Engineer: The target is a DHH domain-containing protein from the Bacteroidota/Chlorobiota group: MIKDIVDLIYNNQEFILTSHVNPDGDSIGSEIALYLYLKSLGKNARILNYSPTPENYTFLDKDKVIEQFDEGVHKDLILNADVIFILDTNEYQRLRTLAPFIQTSKAKKILIDHHLGFDPGNFDKYIVDTDSPSTGEILYKFFKEAEAIKKKR

The starting design is a 90-residue minibinder: GEESRISVEILIALVASIVYGGNDKKERLKEAIDFFKEILKRLAEIIDEDNKEIKEAAKEFIDDDFDEEEGREKFIKLGEELLELLSENN

Here is the predicted structure of the unmutated complex.
């Protein structure tokens, strides 16, 4: 599963990252961490959230890369993406108005989450660890594993 | 850092995931503390030597064996201090 996700990252260019309504430090921190990682690999990543970023978390997004979803502006971005990362929630309902576009998109859907109730049939790839304290920890372990995989050459 | 793509900015964002995570306060506290210790080790390898006081506080935290309640208070306090300091310097 991890190698498949690493391959999807390296072989693709256009990424959407998103998380649940009413975001917290785990959802925002995880989005920014993954965004920065993808940018370090030369990828085009966009973060689209239903909710505006709460003021107490805006320091994590100094460059203002998180966008509040606007259907007229972002619909085609979602539909034409290569990969969509869904972070910190496994329920499409919690993505609100983005959900129908994400589910219609031909993009590969990758879940990274630590919550219960995960249905693997709703995603193409997934890293789910309910023993983890945060989605951010799962991402940290993923980044380390991804780097180890590429160093084996 | 040259070989790793895990930057200071990524590590700051990851600290926020456990300091400000909505469901981490009671559940999985030991795992959150262990993860924070790992982040502190990485930050100590990367950050400027001028931050010696922070490096010493991180080392004390890494080496301590707290009970869960004491560890929670220290983890949140140090995490918030690091987030504030590093965000101001970026």
């Amino acid at each position: 599963m991890i190698k498949d996700i690493v391959d999807l990252i390296y072989n693709n260019q256009e990424f959407i990252l998103t998380s649940h309504v009413n975001p917290d430090g785990d959802s925002i921190g995880s989005e920014i961490a993954l965004y920065l990682y993808l940018k370090s690999l030369g990828k085009n990543a966009r973060i689209l959230n239903y909710s505006p970023t709460p003021e107490n978390y805006t320091f994590l997004d100094k460059d203002k890369v998180i966008e509040q979803f606007d259907e007229g502006v972002h619909k085609d971005l979602i539909l034409n993406a290569d990969v969509i990362f869904i972070l910190d929630t496994n329920e499409y309902q919690r993505l609100r108005t983005l959900a129908p576009f994400i589910q219609t998109s031909k993009a590969k859907k990758i879940l990274i989450d630590h919550h219960l109730g995960f249905d693997p049939g709703n995603f193409d790839k997934y890293i789910v660890d309910t023993d983890s304290p945060s989605t951010g920890e799962i991402l940290y372990k993923f980044f380390k594993e991804a780097e180890a995989i590429k160093k084996k050459r | 850092g040259e070989e790793s793509r895990i930057s200071v900015e990524i590590l700051i964002a990851l600290v926020a995931s456990i300091v400000y995570g909505g469901n981490d306060k009671k559940e999985r506290l030991k795992e959150a503390i262990d993860f924070f210790k790992e982040i502190l080790k990485r930050l100590a390898e990367i950050i400027d030597e001028d931050n010696k006081e922070i490096k010493e506080a991180a080392k004390e935290f890494i080496d301590d064996d707290f009970d869960e309640e004491e560890g929670r208070e220290k983890f949140i306090k140090l995490g918030e201090e690091l987030l504030e300091l590093l965000s101001e310097n970026n």

How does it sit?

Analyst: Its first helix lays I10, A13 and L14 into a largely hydrophobic surface around target A33, Y140 and F143. Helix 2 covers target P133 and Y140, the opening loop reaches target S40 and E147, and helix 4 meets target F59. All structures and outcomes here are computed predictions, untested by experiment.

Engineer: What do E3→N, A16→M, F35→R and S87→N do?

Analyst: Predicted affinity falls sharply, and the binder cannot be reliably placed. Its F35 normally covers target G136, E137 and Y140, where a charge may fit poorly, though no mutation is isolated.

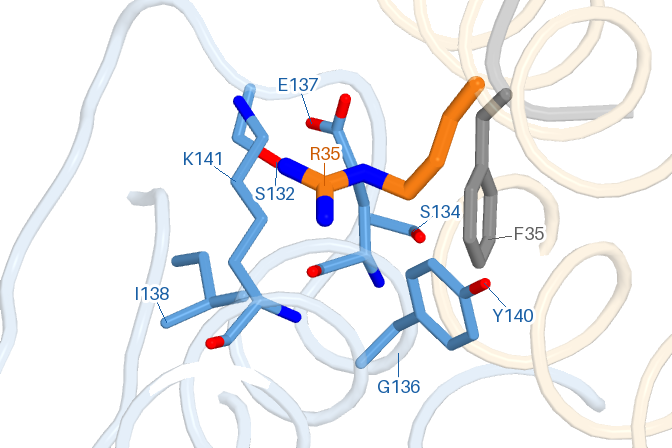
F35→R overlaid on the parent's pose near target E137 and Y140, with the old side chain gray, the new orange and target residues blue. Here and below, any dashes link polar atoms that lie close in one sampled model; the discussion ignores those that don't recur across predictions.

Engineer: And N23→E, A32→I, F35→I and S87→V?

Analyst: This variant comes out far behind in the prediction. Binder I32 stays on target P133 and E23 bonds to its backbone, but hydrogen bonds to target S134 and G25 disappear. Helix 1 may be shifting.

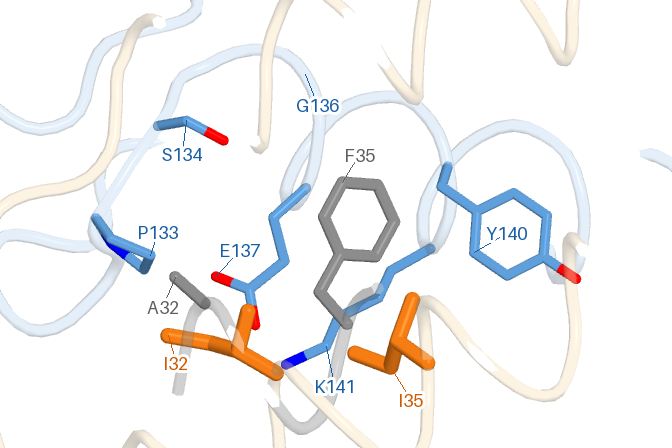
F35→I and A32→I near target P133, E137 and Y140.

Engineer: What about I6→A and L11→A?

Analyst: Predicted binding is greatly reduced, with no dependable pose. Both original residues touch target Y140, and I6 also meets target F143. Alanine probably leaves those rings poorly covered.

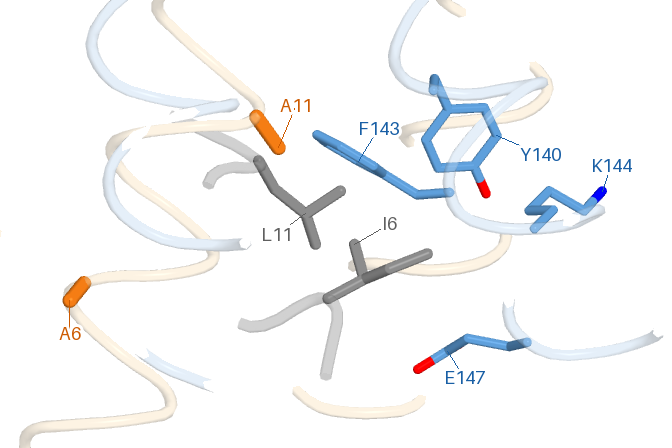
I6→A and L11→A overlaid on the parent's pose beside target Y140 and F143.

Engineer: A13→V, Y20→I, E31→V and F35→V?

Analyst: Predicted affinity is much lower, and placement is uncertain. Binder A13 nestles against target G29, I32 and A33, where valine may be too bulky. The aromatic rings facing target Y57 and Y140 also go.

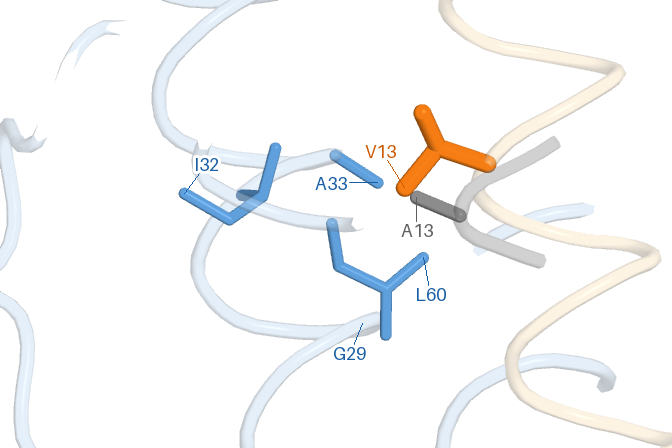
A13→V beside target G29, I32 and A33.

Engineer: How do S4→F and L14→Y fare?

Analyst: They come out far behind in the prediction, without a settled pose. Phenylalanine lacks serine's hydroxyl for bonding to target E147, and tyrosine may crowd leucine's space between target A33, G136 and Y140.

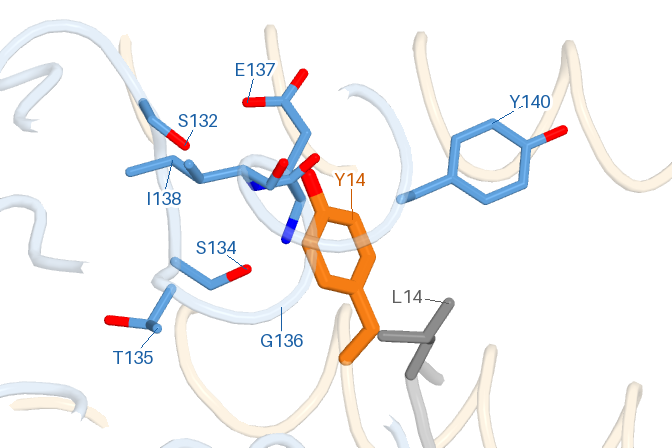
L14→Y overlaid on the parent's pose near target G136 and Y140.

Engineer: I10→L with F35→Q?

Analyst: Predicted affinity falls steeply, leaving the new contacts unclear. Binder I10 fits among target A33, L36, Y37 and F143. Leucine's different branching may matter there, as may polar glutamine facing target Y140.

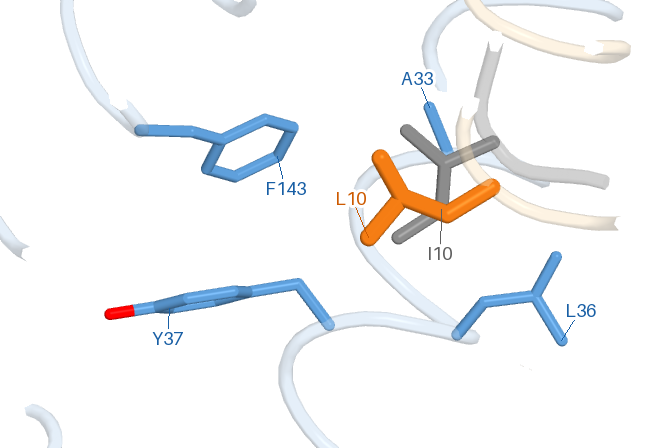
I10→L among target A33, L36, Y37 and F143.

Engineer: What about I6→Y, E9→F, I10→Y and S17→N?

Analyst: Predicted binding is much reduced, and no reliable arrangement emerges. The tyrosines may overfill the isoleucine sites against target F143, and the serine bonding to target S134 is also replaced.

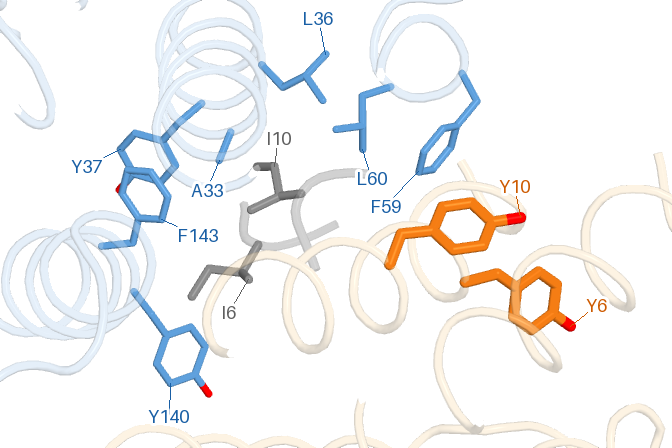
I10→Y and I6→Y overlaid on the parent's pose near target Y37 and F143.

Engineer: And E31→R with S87→V?

Analyst: Predicted affinity rises, and this becomes the parent sequence. On helix 2, E31 simply rests on target P133, whereas arginine adds salt bridges to target D129 and E137 and a hydrogen bond to the D131 backbone. A positive charge plausibly suits this acidic patch, despite target K141 nearby. Binder V87 also gains contact with target F59, so either mutation may contribute.

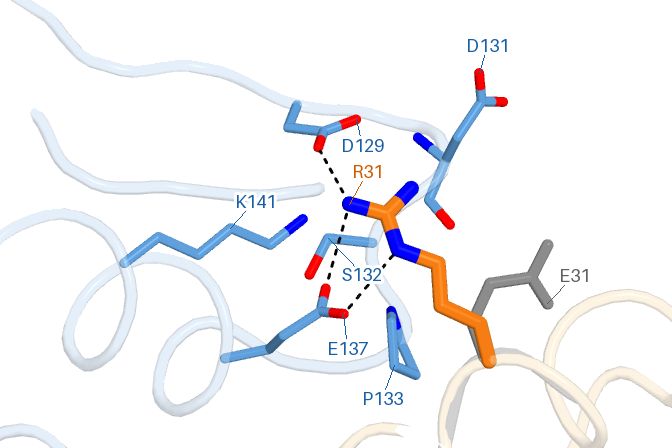
E31→R near target D129, D131, E137 and K141.

Engineer: S4→H, R28→Y, F35→V and E38→S?

Analyst: Predicted affinity is lower than the new parent's. Binder Y28 keeps a bond to the target T130 backbone, but S4's hydrogen bond to target E147 and E38's salt bridge to target K144 vanish, possibly contributing.

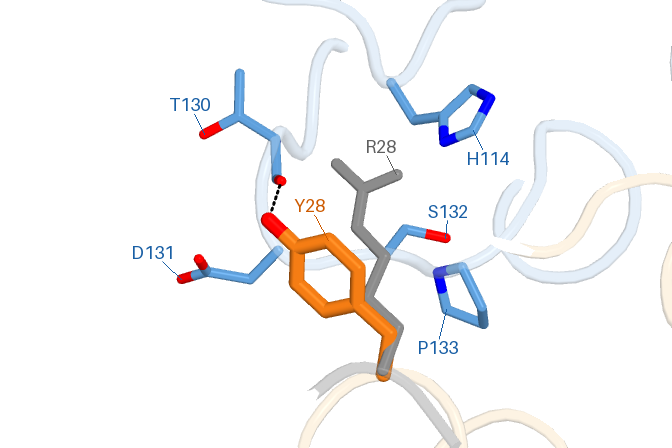
R28→Y near target T130, D131 and P133.

Engineer: What do A16→S and S17→T do?

Analyst: Predicted binding is essentially unchanged, so the parent sequence stays. Binder S16 still touches target L60, and T17 gains a hydrogen bond to target S134. Losing the backbone bond between binder Y20 and target G25 may offset that.

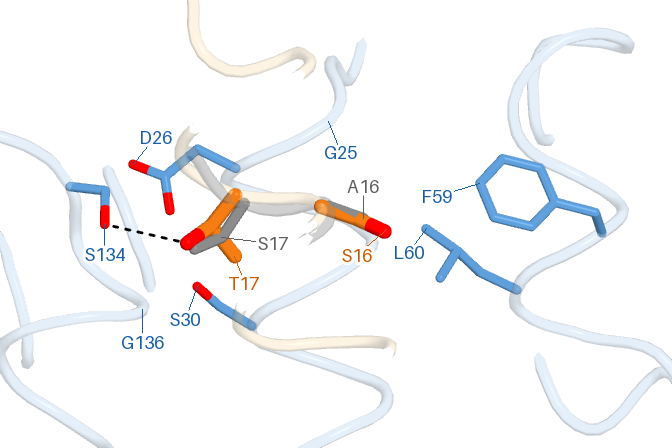
S17→T and A16→S near target D26, L60 and S134.

Engineer: E3→M, I10→V, R28→V and F35→H?

Analyst: The variant lands far behind in the prediction, its pose unresolved. Valine may underfill the site beside target F143, and at binder position 28 it has no polar group for the target T130 and S132 backbone.

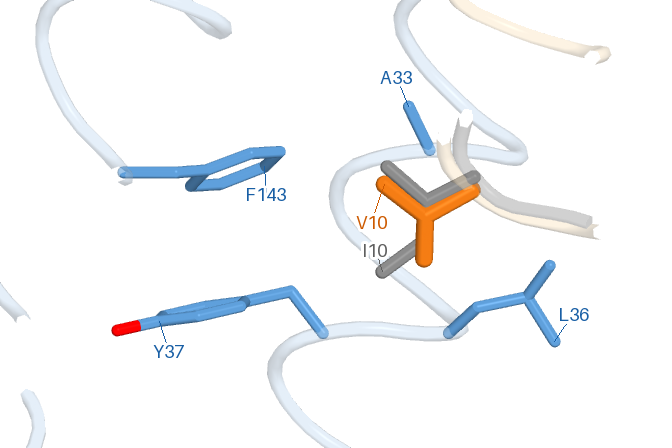
I10→V among target A33, L36, Y37 and F143.

Engineer: How about E9→L and I18→Y?

Analyst: Predicted affinity falls heavily, with no trustworthy placement. Binder E9 only grazes target L36, while I18 lies against target P133. Tyrosine might crowd that loop, but the contacts leave the cause open.

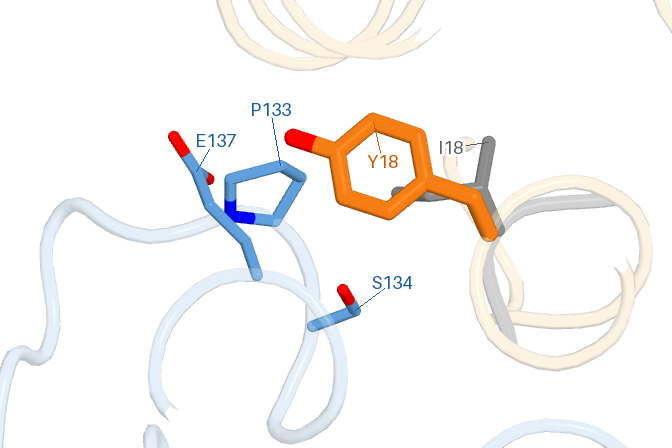
I18→Y beside target P133, S134 and E137.

Engineer: R5→N, I18→V, R28→K and F35→I?

Analyst: Predicted binding is improved, making this the parent sequence. In the opening loop, N5 gives up arginine's contact with target L41 but hydrogen-bonds to target S40 and K150; a neutral amide may suit that lysine's neighborhood better. Binder V18 withdraws from target P133, K28 keeps the bond to target T130, and I35 still covers target E137 and Y140. No single mutation can take the credit.

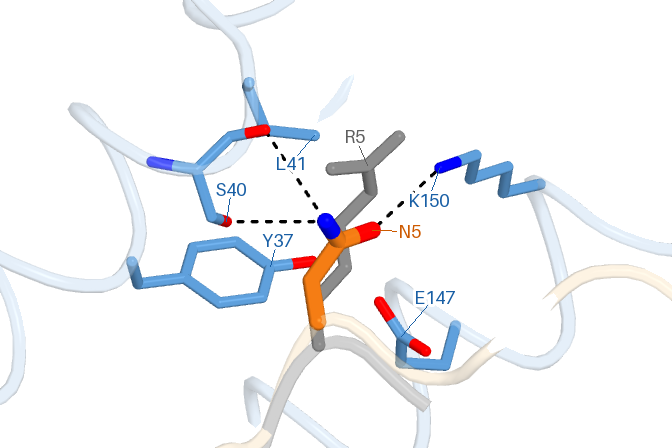
R5→N near target Y37, S40, E147 and K150.

Engineer: And L14→K, K28→Q, I39→V and V87→A?

Analyst: Predicted affinity is far lower, and the pose is doubtful. Lysine would bring charge into leucine's hydrophobic site by target A33 and F143, while the side chains meeting target Y140 and F59 from positions 39 and 87 shrink.

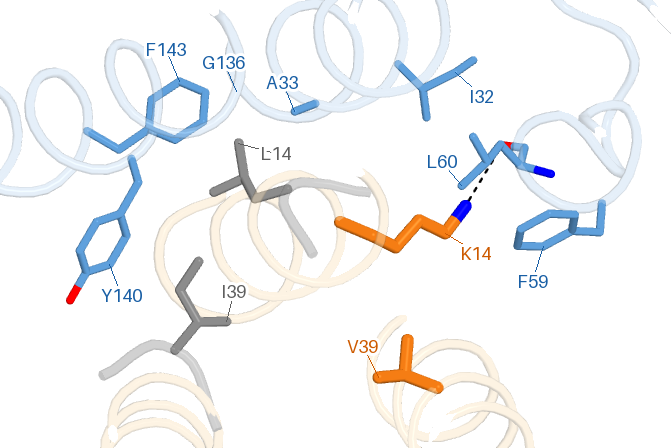
L14→K and I39→V near target A33, Y140 and F143.

Engineer: E2→R, E9→N, A16→Y and V87→T?

Analyst: These come out far behind in the prediction. Binder Y16 reaches target F59 as well as L60, and T87 keeps touching F59, but binder G22 loses its backbone bond to target P133 and R42 leaves target Y140. That hardly explains so large a drop.

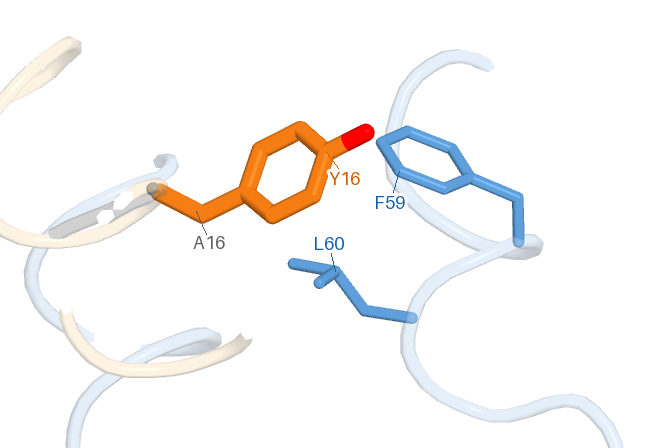
A16→Y beside target F59 and L60.

Engineer: What about S4→V, N5→S, I6→M and E38→P?

Analyst: Predicted binding is strongly reduced. Binder M6 retains contact with target F143, but the loop loses its hydrogen bonds to target S40, E147 and K150. Proline removes the salt bridge to target K144 and may distort helix 2.

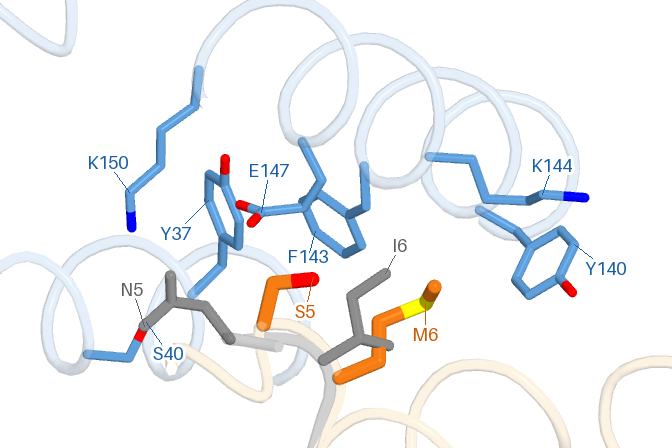
N5→S and I6→M near target S40, F143, E147 and K150.

Engineer: I6→K, L14→R, E38→N and V87→L?

Analyst: Predicted affinity falls a long way, with no clear binding arrangement. Binder I6 and L14 both lean on target F143, and burying charges in their place is probably costly.

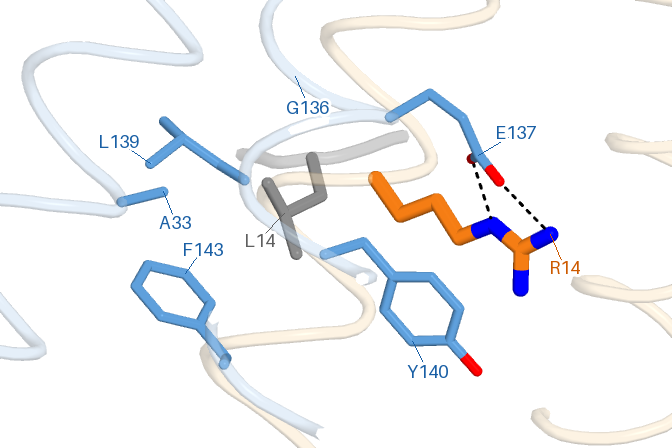
L14→R near target A33, G136, Y140 and F143.

Engineer: And R42→D with E84→K?

Analyst: Predicted binding is about the same, so neither is kept. Binder D42 stays on target Y140 and forms a salt bridge with target K144 as binder E38 loses its own, perhaps an even trade. Binder K84 newly touches target F59.

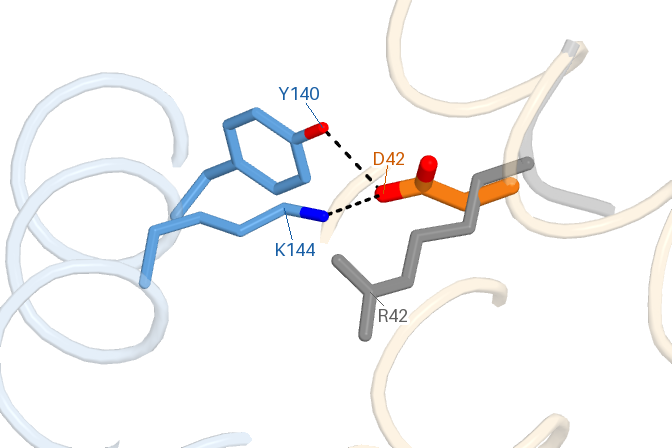
R42→D beside target Y140 and K144.

Engineer: Which design is best overall?

Analyst: The one carrying R5→N, I18→V, R28→K, E31→R, F35→I and S87→V. It has a confidently modelled interface and much higher predicted affinity than the start: GEESNISVEILIALVASVVYGGNDKKEKLKRAIDIFKEILKRLAEIIDEDNKEIKEAAKEFIDDDFDEEEGREKFIKLGEELLELLVENN

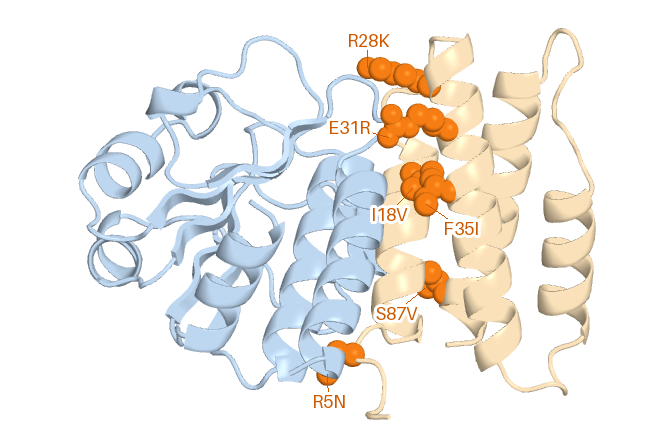
The final complex, with the target pale blue, the binder pale orange and side chains differing from the start as orange spheres.

Engineer: What does this target want from a binder?

Analyst: The predictions favor a closely fitted aliphatic core: binder I6, I10, L11 and L14 against the surface formed by target A33, Y140 and F143, with small A13 beside target G29 and hydrophobic I35 and I39 on target Y140.

Around that core, they favor binder R31 facing target D129 and E137, hydrogen-bonding S4 and N5 near target S40, E147 and K150, an acidic partner for target K144, and binder V87 on target F59.

They disfavor variants that shrink the core residues, swap them for charges or tyrosines, or put proline in helix 2. Because the mutations come in groups, each preference for a single position remains an inference.